# Side-chain recognition between a minibinder and a phosphohydrolase

The target is a phosphohydrolase from Actinomycetes, or possibly one domain of it: MPRRWAHTQGVADQAAALSTVLGADSELVVASAWLHDIGYSPSLVSTGFHPLDGARYLRDVERADELLCSLVAHHTGALVEADERGLRDELAGEFALPPEPLLDALTYSDLTTGPDGSRLTVEERLSEILDRYGPDDLVHRAITRSSPALRGTVRTVEKRRANAR

The starting design is a helical minibinder of 73 residues: SHRRRTLQQFRNFYDASGGPSLRLVIRILIPMLKAMMRDLQRALDEGSPHPEEDQANYDGAKEIVEILEDMLA

The predicted pose of the binder on its target:
């Protein structure tokens, strides 16, 4: 929990740095960054899949905006991991995909922030995730499957940042 | 530290915008940080294997909660 807190602060800082790209959407994406991992909180754990558990809490308990819930639900290629967990239909049926520019911004922020909140390249971030989970672990399989799309997301956001300068 | 700088930037952003999404973030995070503090205190009381780390995490969470509560005042 405390190490994940440092990660969350780093992700929120990255999301805030995208304000020139996001304009009026910046508040929502920064909020989603602060909330994206709340599903790891012991009181929120239900399925054990934190994007779904966090999004359900925001929807059902906090009555949060649907777009905020969908950003938390789908962050960082969550549909691929949901598939590995047998939860794809629940995730996709309950939470619509958010607009791509918003989801890309959150995903970029998560994928350029290490577990201690430090800045990482997407390659460093993917490598550290794959090192933490053995090759037979469902998270390792999910990240392996989603890596090309996740790299593409990071490249897209980097281009948008460069063009907004 | 990086954590303190990030929280100061969050406070500045919140003060400038005052948006409903960031207010919701603060309302959600305060009870979760307090729950984390209770869990850390329980671990410390029961003989944590890493008492110095757990105490530092407790103290850090407490500082964050104080800042967040002040932002809502």
């Amino acid at each position: 929990m405390p190490r994940r807190w440092a990660h969350t602060q780093g992700v929120a800082d990255q999301a805030a740095a995208l304000s020139t790209v996001l304009g009026a959407d910046s508040e929502l994406v920064v909020a989603s960054a602060w909330l994206h991992d709340i599903g790891y909180s012991p009181s929120l754990v239900s399925t054990g899949f934190h994007p779904l558990d966090g999004a359900r809490y925001l929807r059902d308990v906090e009555r949060a905006d649907e777009l905020l819930c969908s950003l938390v639900a789908h962050h960082t290629g969550a549909l691929v991991e949901a598939d590995e967990r047998g939860l794809r239909d629940e995730l996709a049926g309950e939470f619509a995909l958010p607009p791509e520019p918003l989801l890309d911004a959150l995903t970029y922020s998560d994928l350029t922030t290490g577990p201690d909140g430090s800045r990482l390249t997407v390659e460093e971030r993917l490598s550290e995730i794959l090192d933490r989970y053995g090759p037979d672990d469902l998270v390792h399989r999910a990240i392996t499957r989603s890596s090309p799309a996740l790299r593409g997301t990071v490249r897209t956001v980097e281009k948008r940042r460069a063009n907004a300068r | 530290s990086h954590r303190r700088r990030t929280l100061q930037q969050f406070r500045n952003f919140y003060d400038a915008s005052g948006g409903p999404s960031l207010r919701l973030v603060i309302r959600i995070l305060i009870p979760m940080l307090k729950a984390m503090m209770r869990d850390l205190q329980r671990a410390l009381d029961e003989g944590s294997p890493h008492p110095e780390e757990d105490q530092a995490n407790y103290d850090g969470a407490k500082e964050i909660v104080e800042i967040l509560e002040d932002m809502l005042a």

The site is mostly helical. Target residues Trp5, Val30, Ala31, Trp34, Leu35 and Ile38 offer nonpolar surface, while Gln9, Asp13, Glu27 and Glu62 supply polar and charged groups. The binder meets them chiefly with the first two of its three helices.

All structures and effects on binding described here are computed predictions, not laboratory measurements. Each design is compared with the parent sequence, the best design up to that point.

## Glycine 19 to asparagine

Binder Gly19, in the loop between the first two helices, makes a backbone hydrogen bond to target Glu27. Predicted affinity improves after the mutation, and this design becomes the parent sequence.

Asn19 rests against Glu27, and binder Ser17 gains a hydrogen bond to the same glutamate. The loop may fit better as a whole, although a few contacts elsewhere are lost.

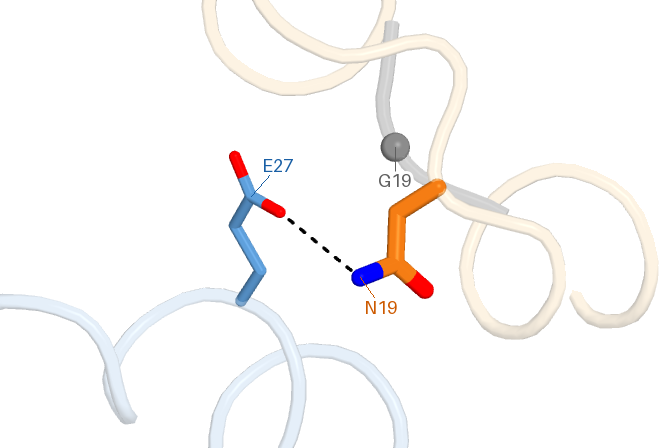
Glycine 19 to asparagine, with the old residue gray, the new one orange and target Glu27 blue. Only one of the repeated predictions is pictured each time, with dashes for its possible hydrogen bonds; a bond that most other predictions lack is treated as absent in the text.

## Threonine 6 to histidine

In the parent sequence, Thr6 of the first helix lies against target Asp13 and Trp34. The mutation is predicted to disfavor binding, so threonine stays.

His6 touches target Gln9 and Asp13 but leaves Trp34, and binder Arg3 loses its contact with Gln9. The imidazole ring is probably too bulky for the space threonine occupies.

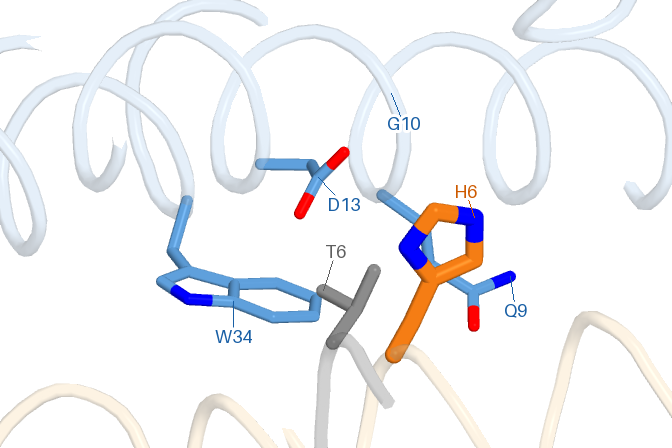
Threonine 6 to histidine, with target Gln9, Gly10, Asp13 and Trp34.

## Phenylalanine 10 to alanine

Binder Phe10, in the first helix, packs against target Trp34. The computed effect on binding is strongly unfavorable, and the mutation is dropped.

Ala10 makes no lasting contact with the target, and binder Arg3, Thr6 and Phe13 each lose a partner. A methyl group apparently cannot reach the indole ring, and the gap may unsettle the whole helix.

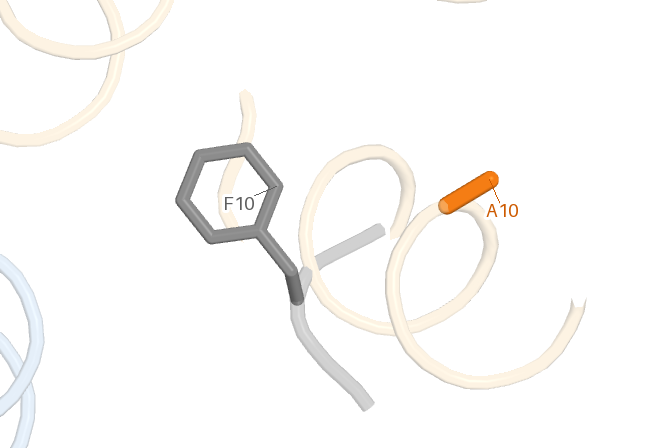
Phenylalanine 10 to alanine, with the old binder laid onto the new pose and no target residue near enough to draw.

## Isoleucine 28 to tryptophan

Binder Ile28, in the second helix, touches target Leu35 and Glu62. The prediction points to a gain in affinity, and the mutation is carried forward.

Trp28 keeps Leu35, gives up Glu62 and reaches target Ile38, Ser41, Leu44 and Tyr57. Its broad ring probably covers a largely nonpolar patch beyond the reach of isoleucine.

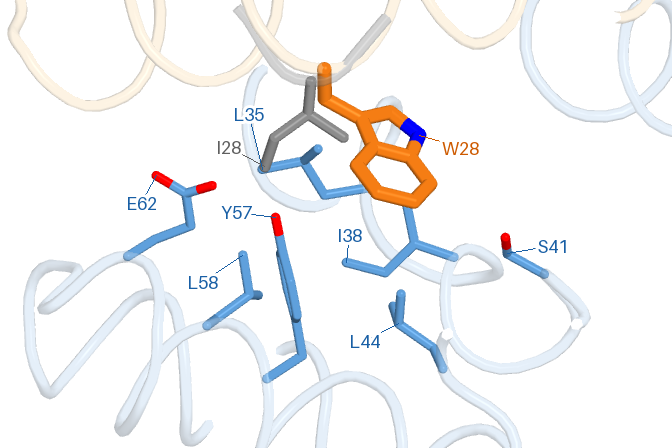
Isoleucine 28 to tryptophan, with target Leu35, Ile38, Ser41, Leu44, Tyr57, Leu58 and Glu62.

## Glutamine 9 to lysine

The binder's own Gln9, in the first helix, rests on target Ala16. The expected consequence is preserved binding, and the parent sequence stands.

Lys9 trades that contact for a salt bridge with target Asp13. Pairing charges costs them some of their hydration, which may cancel the attraction.

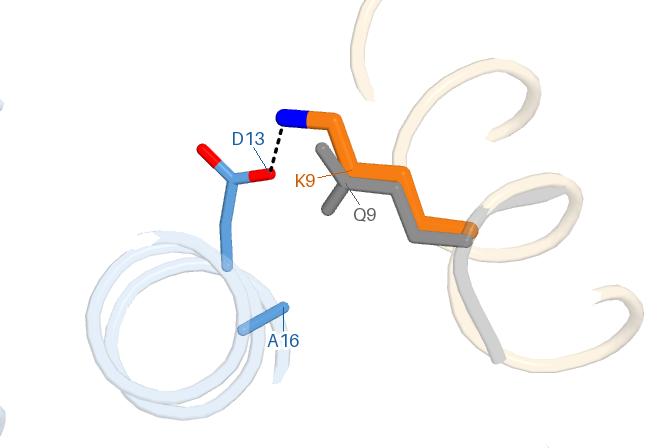
Glutamine 9 to lysine, with target Asp13 and Ala16.

## Phenylalanine 13 to methionine

Binder Phe13, in the first helix, contacts target Ala16, Ser26, Glu27 and Val30. Modelled binding is enhanced by the mutation, which joins the parent sequence.

Met13 retains only Glu27 and Val30, and binder Gln9 also leaves Ala16. The contacts do not explain the gain, though a flexible chain may settle here more easily than a rigid ring.

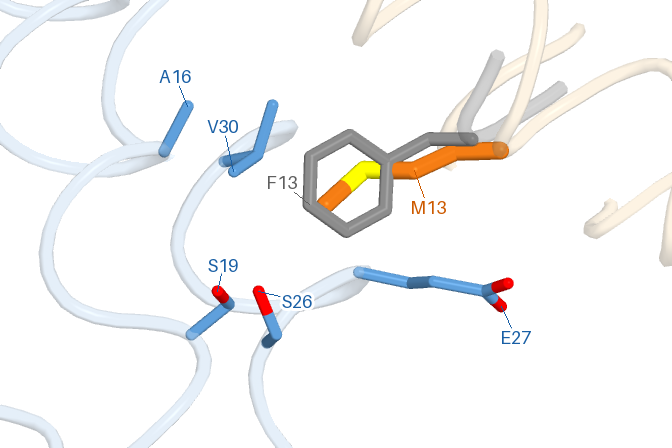
Phenylalanine 13 to methionine, with target Ala16, Ser19, Ser26, Glu27 and Val30.

## Leucine 22 to tryptophan

Binder Leu22, early in the second helix, sits against target Glu27 and Ala31. Predicted affinity falls sharply after the mutation, and leucine is kept.

Trp22 finds no stable partner. The first helix changes too: binder Arg3 and Thr6 lose target Gln9 and Asp13, respectively, while binder His2 picks up target Gln9 and Gly117. The indole probably does not fit and displaces the binder.

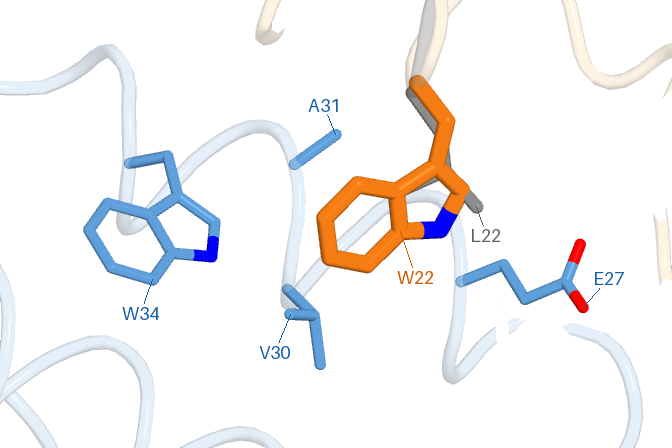
Leucine 22 to tryptophan, with target Glu27, Val30, Ala31 and Trp34.

## Phenylalanine 10 to leucine

This mutation replaces the binder's aromatic ring beside target Trp34 with a branched aliphatic chain. Its predicted influence on binding is neutral, and Phe10 remains.

Leu10 still meets Trp34, and binder Thr6 adds a contact with target Gln9. Set beside alanine, this suggests that the position needs nonpolar bulk more than aromaticity.

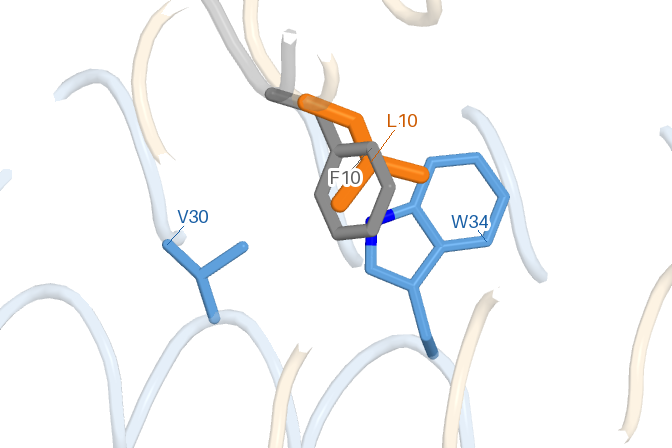
Phenylalanine 10 to leucine, with target Val30 and Trp34.

## Arginine 3 to glutamine

Binder Arg3, near the start of the first helix, leans on target Gln9. The computed effect on binding is negligible, so the parent sequence is unchanged.

Gln3 makes the same contact, which suggests that arginine's positive charge contributes little.

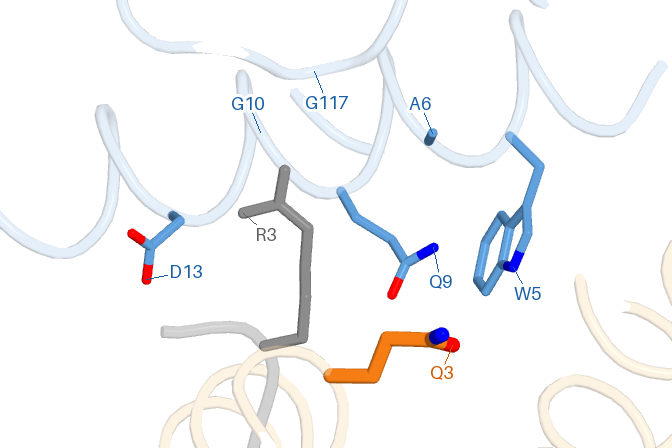
Arginine 3 to glutamine, with target residues including Trp5, Gln9 and Asp13.

## Valine 25 to alanine

Binder Val25, in the second helix, faces target Ala31, Trp34 and Leu35. The prediction signals little change in affinity, and the mutation is not adopted.

Ala25 keeps Trp34 and Leu35 but loses Ala31, while binder Leu22 gains target Val30. The neighboring contact may offset the smaller side chain.

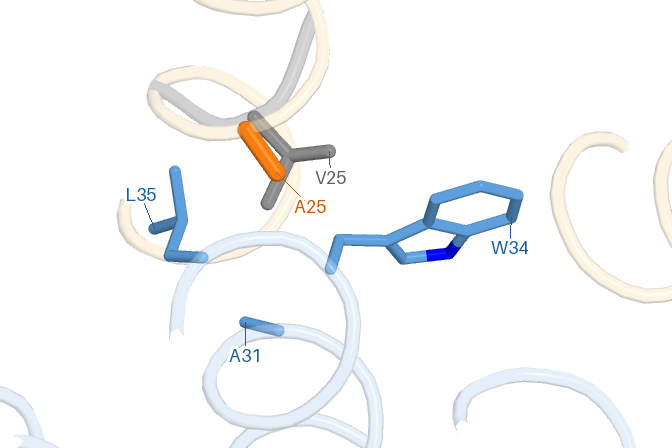
Valine 25 to alanine, with target Ala31, Trp34 and Leu35.

## Arginine 3 to histidine

Here a shorter, ringed side chain replaces binder Arg3 against target Gln9. The modelled consequence is preserved binding, and the parent sequence stands.

His3 only grazes Gln9. Since weakening this contact costs so little, it is probably peripheral.

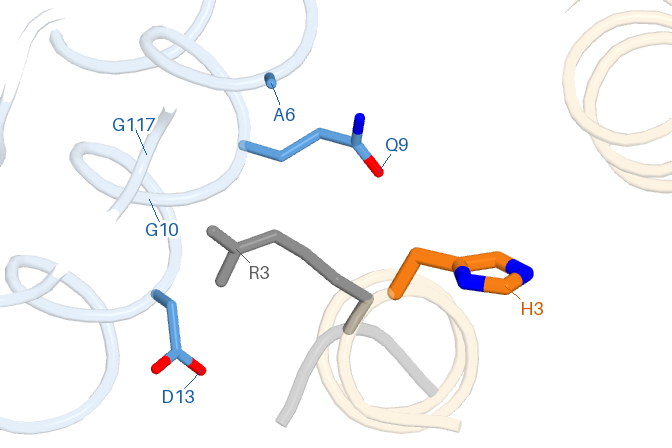
Arginine 3 to histidine, with target residues including Ala6, Gln9 and Asp13.

## Phenylalanine 10 to aspartate

This mutation puts a carboxylate where binder Phe10 meets target Trp34. Predicted binding is greatly diminished, and the design is set aside.

The binder can no longer be placed reliably on the target, so its contacts are unknown. A short, charged side chain probably forfeits the nonpolar packing and is also costly to bury.

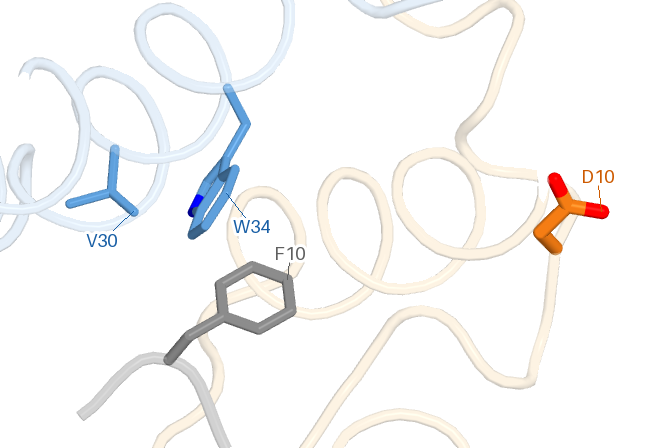
Phenylalanine 10 to aspartate, with the variant laid onto the earlier design's pose beside target Val30 and Trp34.

## Arginine 3 to glutamine, threonine 6 to valine, valine 25 to alanine and isoleucine 64 to alanine

Binder Arg3 touches target Gln9, while binder Thr6 hydrogen bonds to target Asp13 and packs against it and Trp34. Binder Val25 meets target Ala31, Trp34 and Leu35, and Ile64, in the binder's third helix, meets target Trp5. Predicted affinity improves after the combined mutations, and all four enter the parent sequence.

Gln3 keeps Gln9 and adds a hydrogen bond to Trp5. Val6 retains threonine's packing without its hydrogen bond, Ala25 keeps Trp34 and Leu35, and Ala64 still touches Trp5. Binder Leu7, Leu22 and Leu24 gain target Trp34, Val30 and Leu58, respectively, while binder Trp28 loses target Leu44.

Smaller side chains may let the helices sit closer, but no single mutation can take the credit. Those at positions 3 and 25 are neutral alone, and the other two are not tested separately.

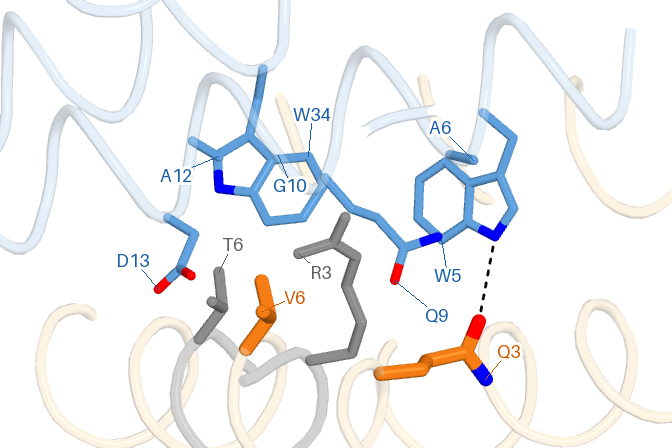
Threonine 6 to valine and arginine 3 to glutamine, with target residues including Trp5, Gln9, Asp13 and Trp34.

## Leucine 24 to alanine

Binder Leu24, in the second helix, contacts target Leu35, Leu58, Glu62 and Ala64. The mutation has a neutral influence on modelled binding, and leucine stays.

Ala24 merely brushes Leu35. The contacts do not explain why so much packing can be lost at so little cost.

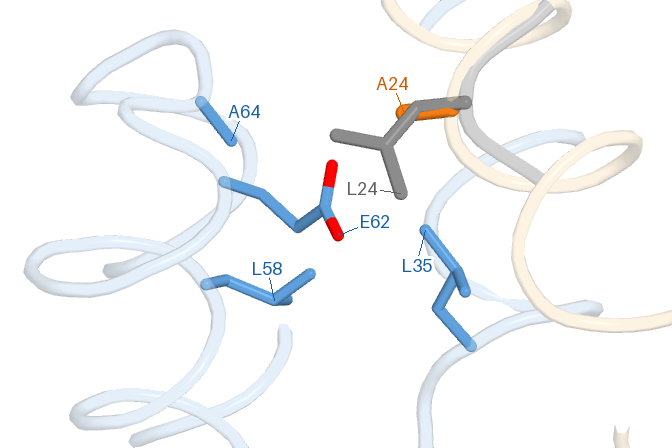
Leucine 24 to alanine, with target Leu35, Leu58, Glu62 and Ala64.

## Leucine 22 to methionine

Binder Leu22 now lies against target Glu27, Val30 and Ala31. The predicted effect on binding is essentially nil, and the mutation is not retained.

Met22 holds Glu27 and Val30 but not Ala31, and nearby contacts shift a little. Unlike tryptophan, methionine is flexible and close to leucine in size, which probably lets it fit.

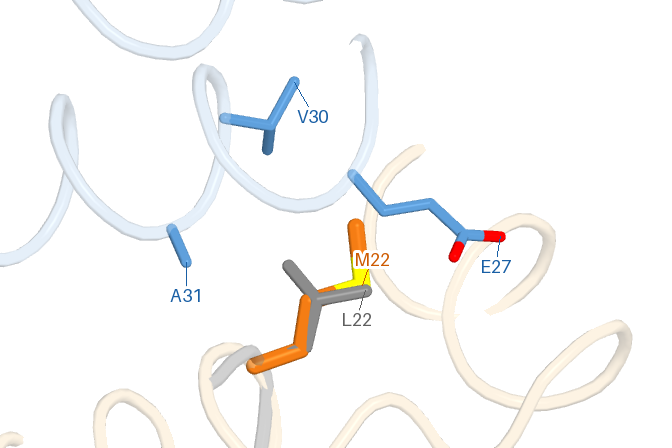
Leucine 22 to methionine, with target Glu27, Val30 and Ala31.

## Histidine 2 to tyrosine

Binder His2, at the tip of the first helix, has only a glancing contact with target Asp13. The prediction indicates about the same affinity, so histidine remains.

Tyr2 packs against Asp13 and hydrogen bonds to it, and binder Gln9 also bonds to that aspartate. These bonds may simply replace ones made with water.

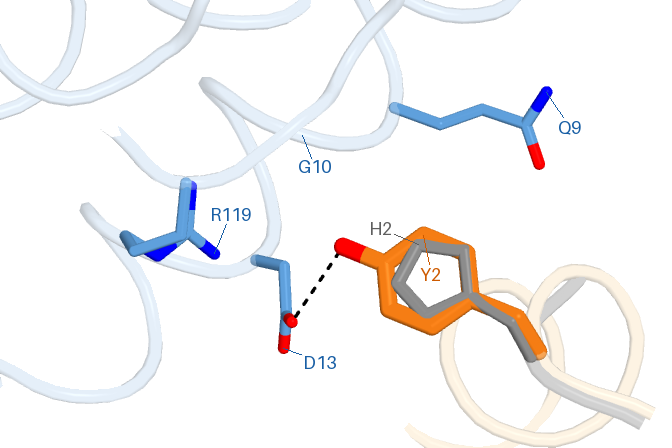
Histidine 2 to tyrosine, with target Gln9, Gly10, Asp13 and Arg119.

## Phenylalanine 10 to leucine in a different parent sequence

Binder Phe10 now shares target Trp34 with its neighbors Val6 and Leu7. The expected consequence is again preserved binding, and phenylalanine is kept.

Leu10 maintains the Trp34 contact, supporting the inference that nonpolar bulk suffices. New contacts elsewhere, including a salt bridge from binder Arg27 to target Glu62, bring no clear net benefit.

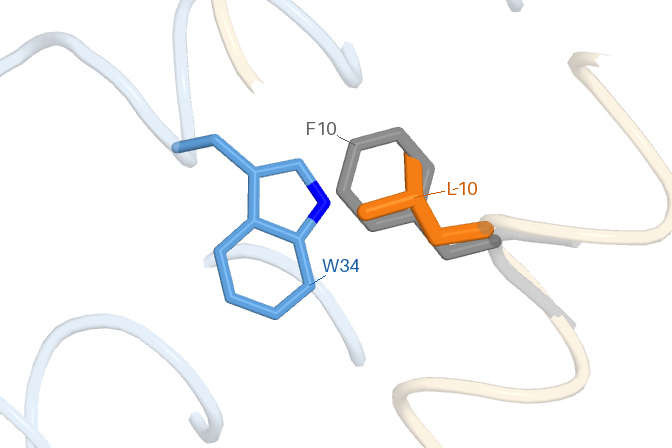
Phenylalanine 10 to leucine, with target Trp34.

## Serine 21 to valine

Binder Ser21, at the start of the second helix, lightly touches target Leu28, Ala31, Leu35, Asp65 and Leu68. Computed binding is largely unaffected by the mutation, and serine stays.

Val21 packs against Leu28, Ala31 and Leu68, but binder Leu22 loses target Val30, and binder Leu24 loses target Leu58 and Ala64. The gains and losses plausibly cancel.

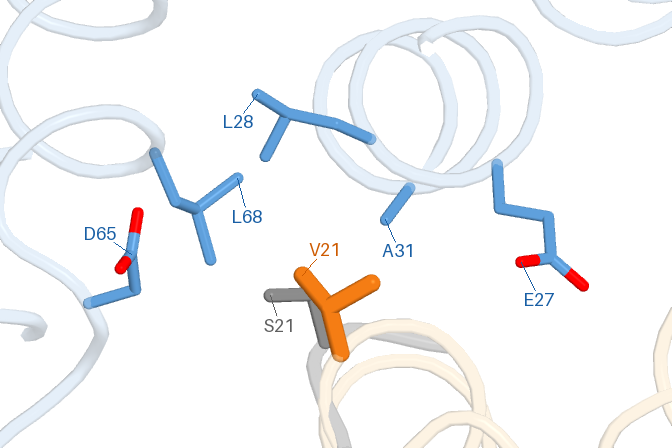
Serine 21 to valine, with target Glu27, Leu28, Ala31, Asp65 and Leu68.

## What the target wants from a binder

The best design overall has this sequence: SHQRRVLQQFRNMYDASGNPSLRLAIRWLIPMLKAMMRDLQRALDEGSPHPEEDQANYDGAKEAVEILEDMLA

It carries Gln3, Val6, Met13, Asn19, Ala25, Trp28 and Ala64. Its predicted binding is far better than that of the starting design, and its interface is modelled with confidence.

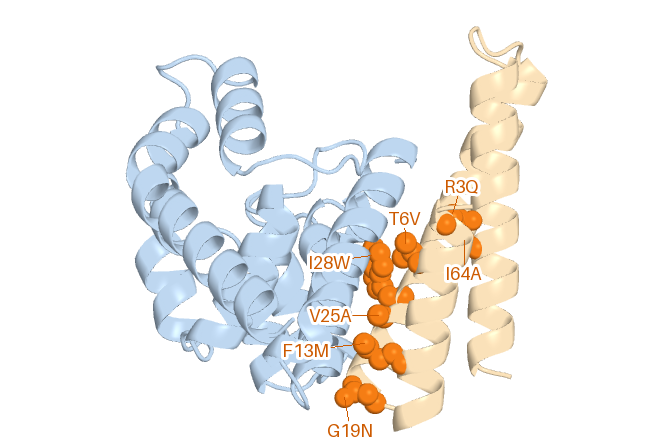
The whole final complex, with the target pale blue, the binder pale orange and side chains that differ from the start as orange spheres.

The predictions favor a nonpolar binder face fitted around target Trp34 and Leu35. Binder position 10 needs a substantial hydrophobic side chain, with phenylalanine and leucine about equal. Position 22 suits leucine or methionine, and position 28 rewards a tryptophan reaching toward target Ile38 and Tyr57. Near target Glu27, binder Met13 and Asn19 are preferred to the starting residues.

Binder Gln3, Val6, Ala25 and Ala64 are favored as a group. Binder Leu29, Met32, Leu33 and Met36 cover target Trp5, although no mutation tests their importance.

The predictions disfavor alanine or aspartate at binder position 10, tryptophan at 22 and histidine at 6. Added polar contacts to target Asp13 bring little, and positions 2, 3, 9, 21 and 24 tolerate the substitutions tried. What the predictions favor is a side chain matched to the local space, more than simply a larger number of contacts.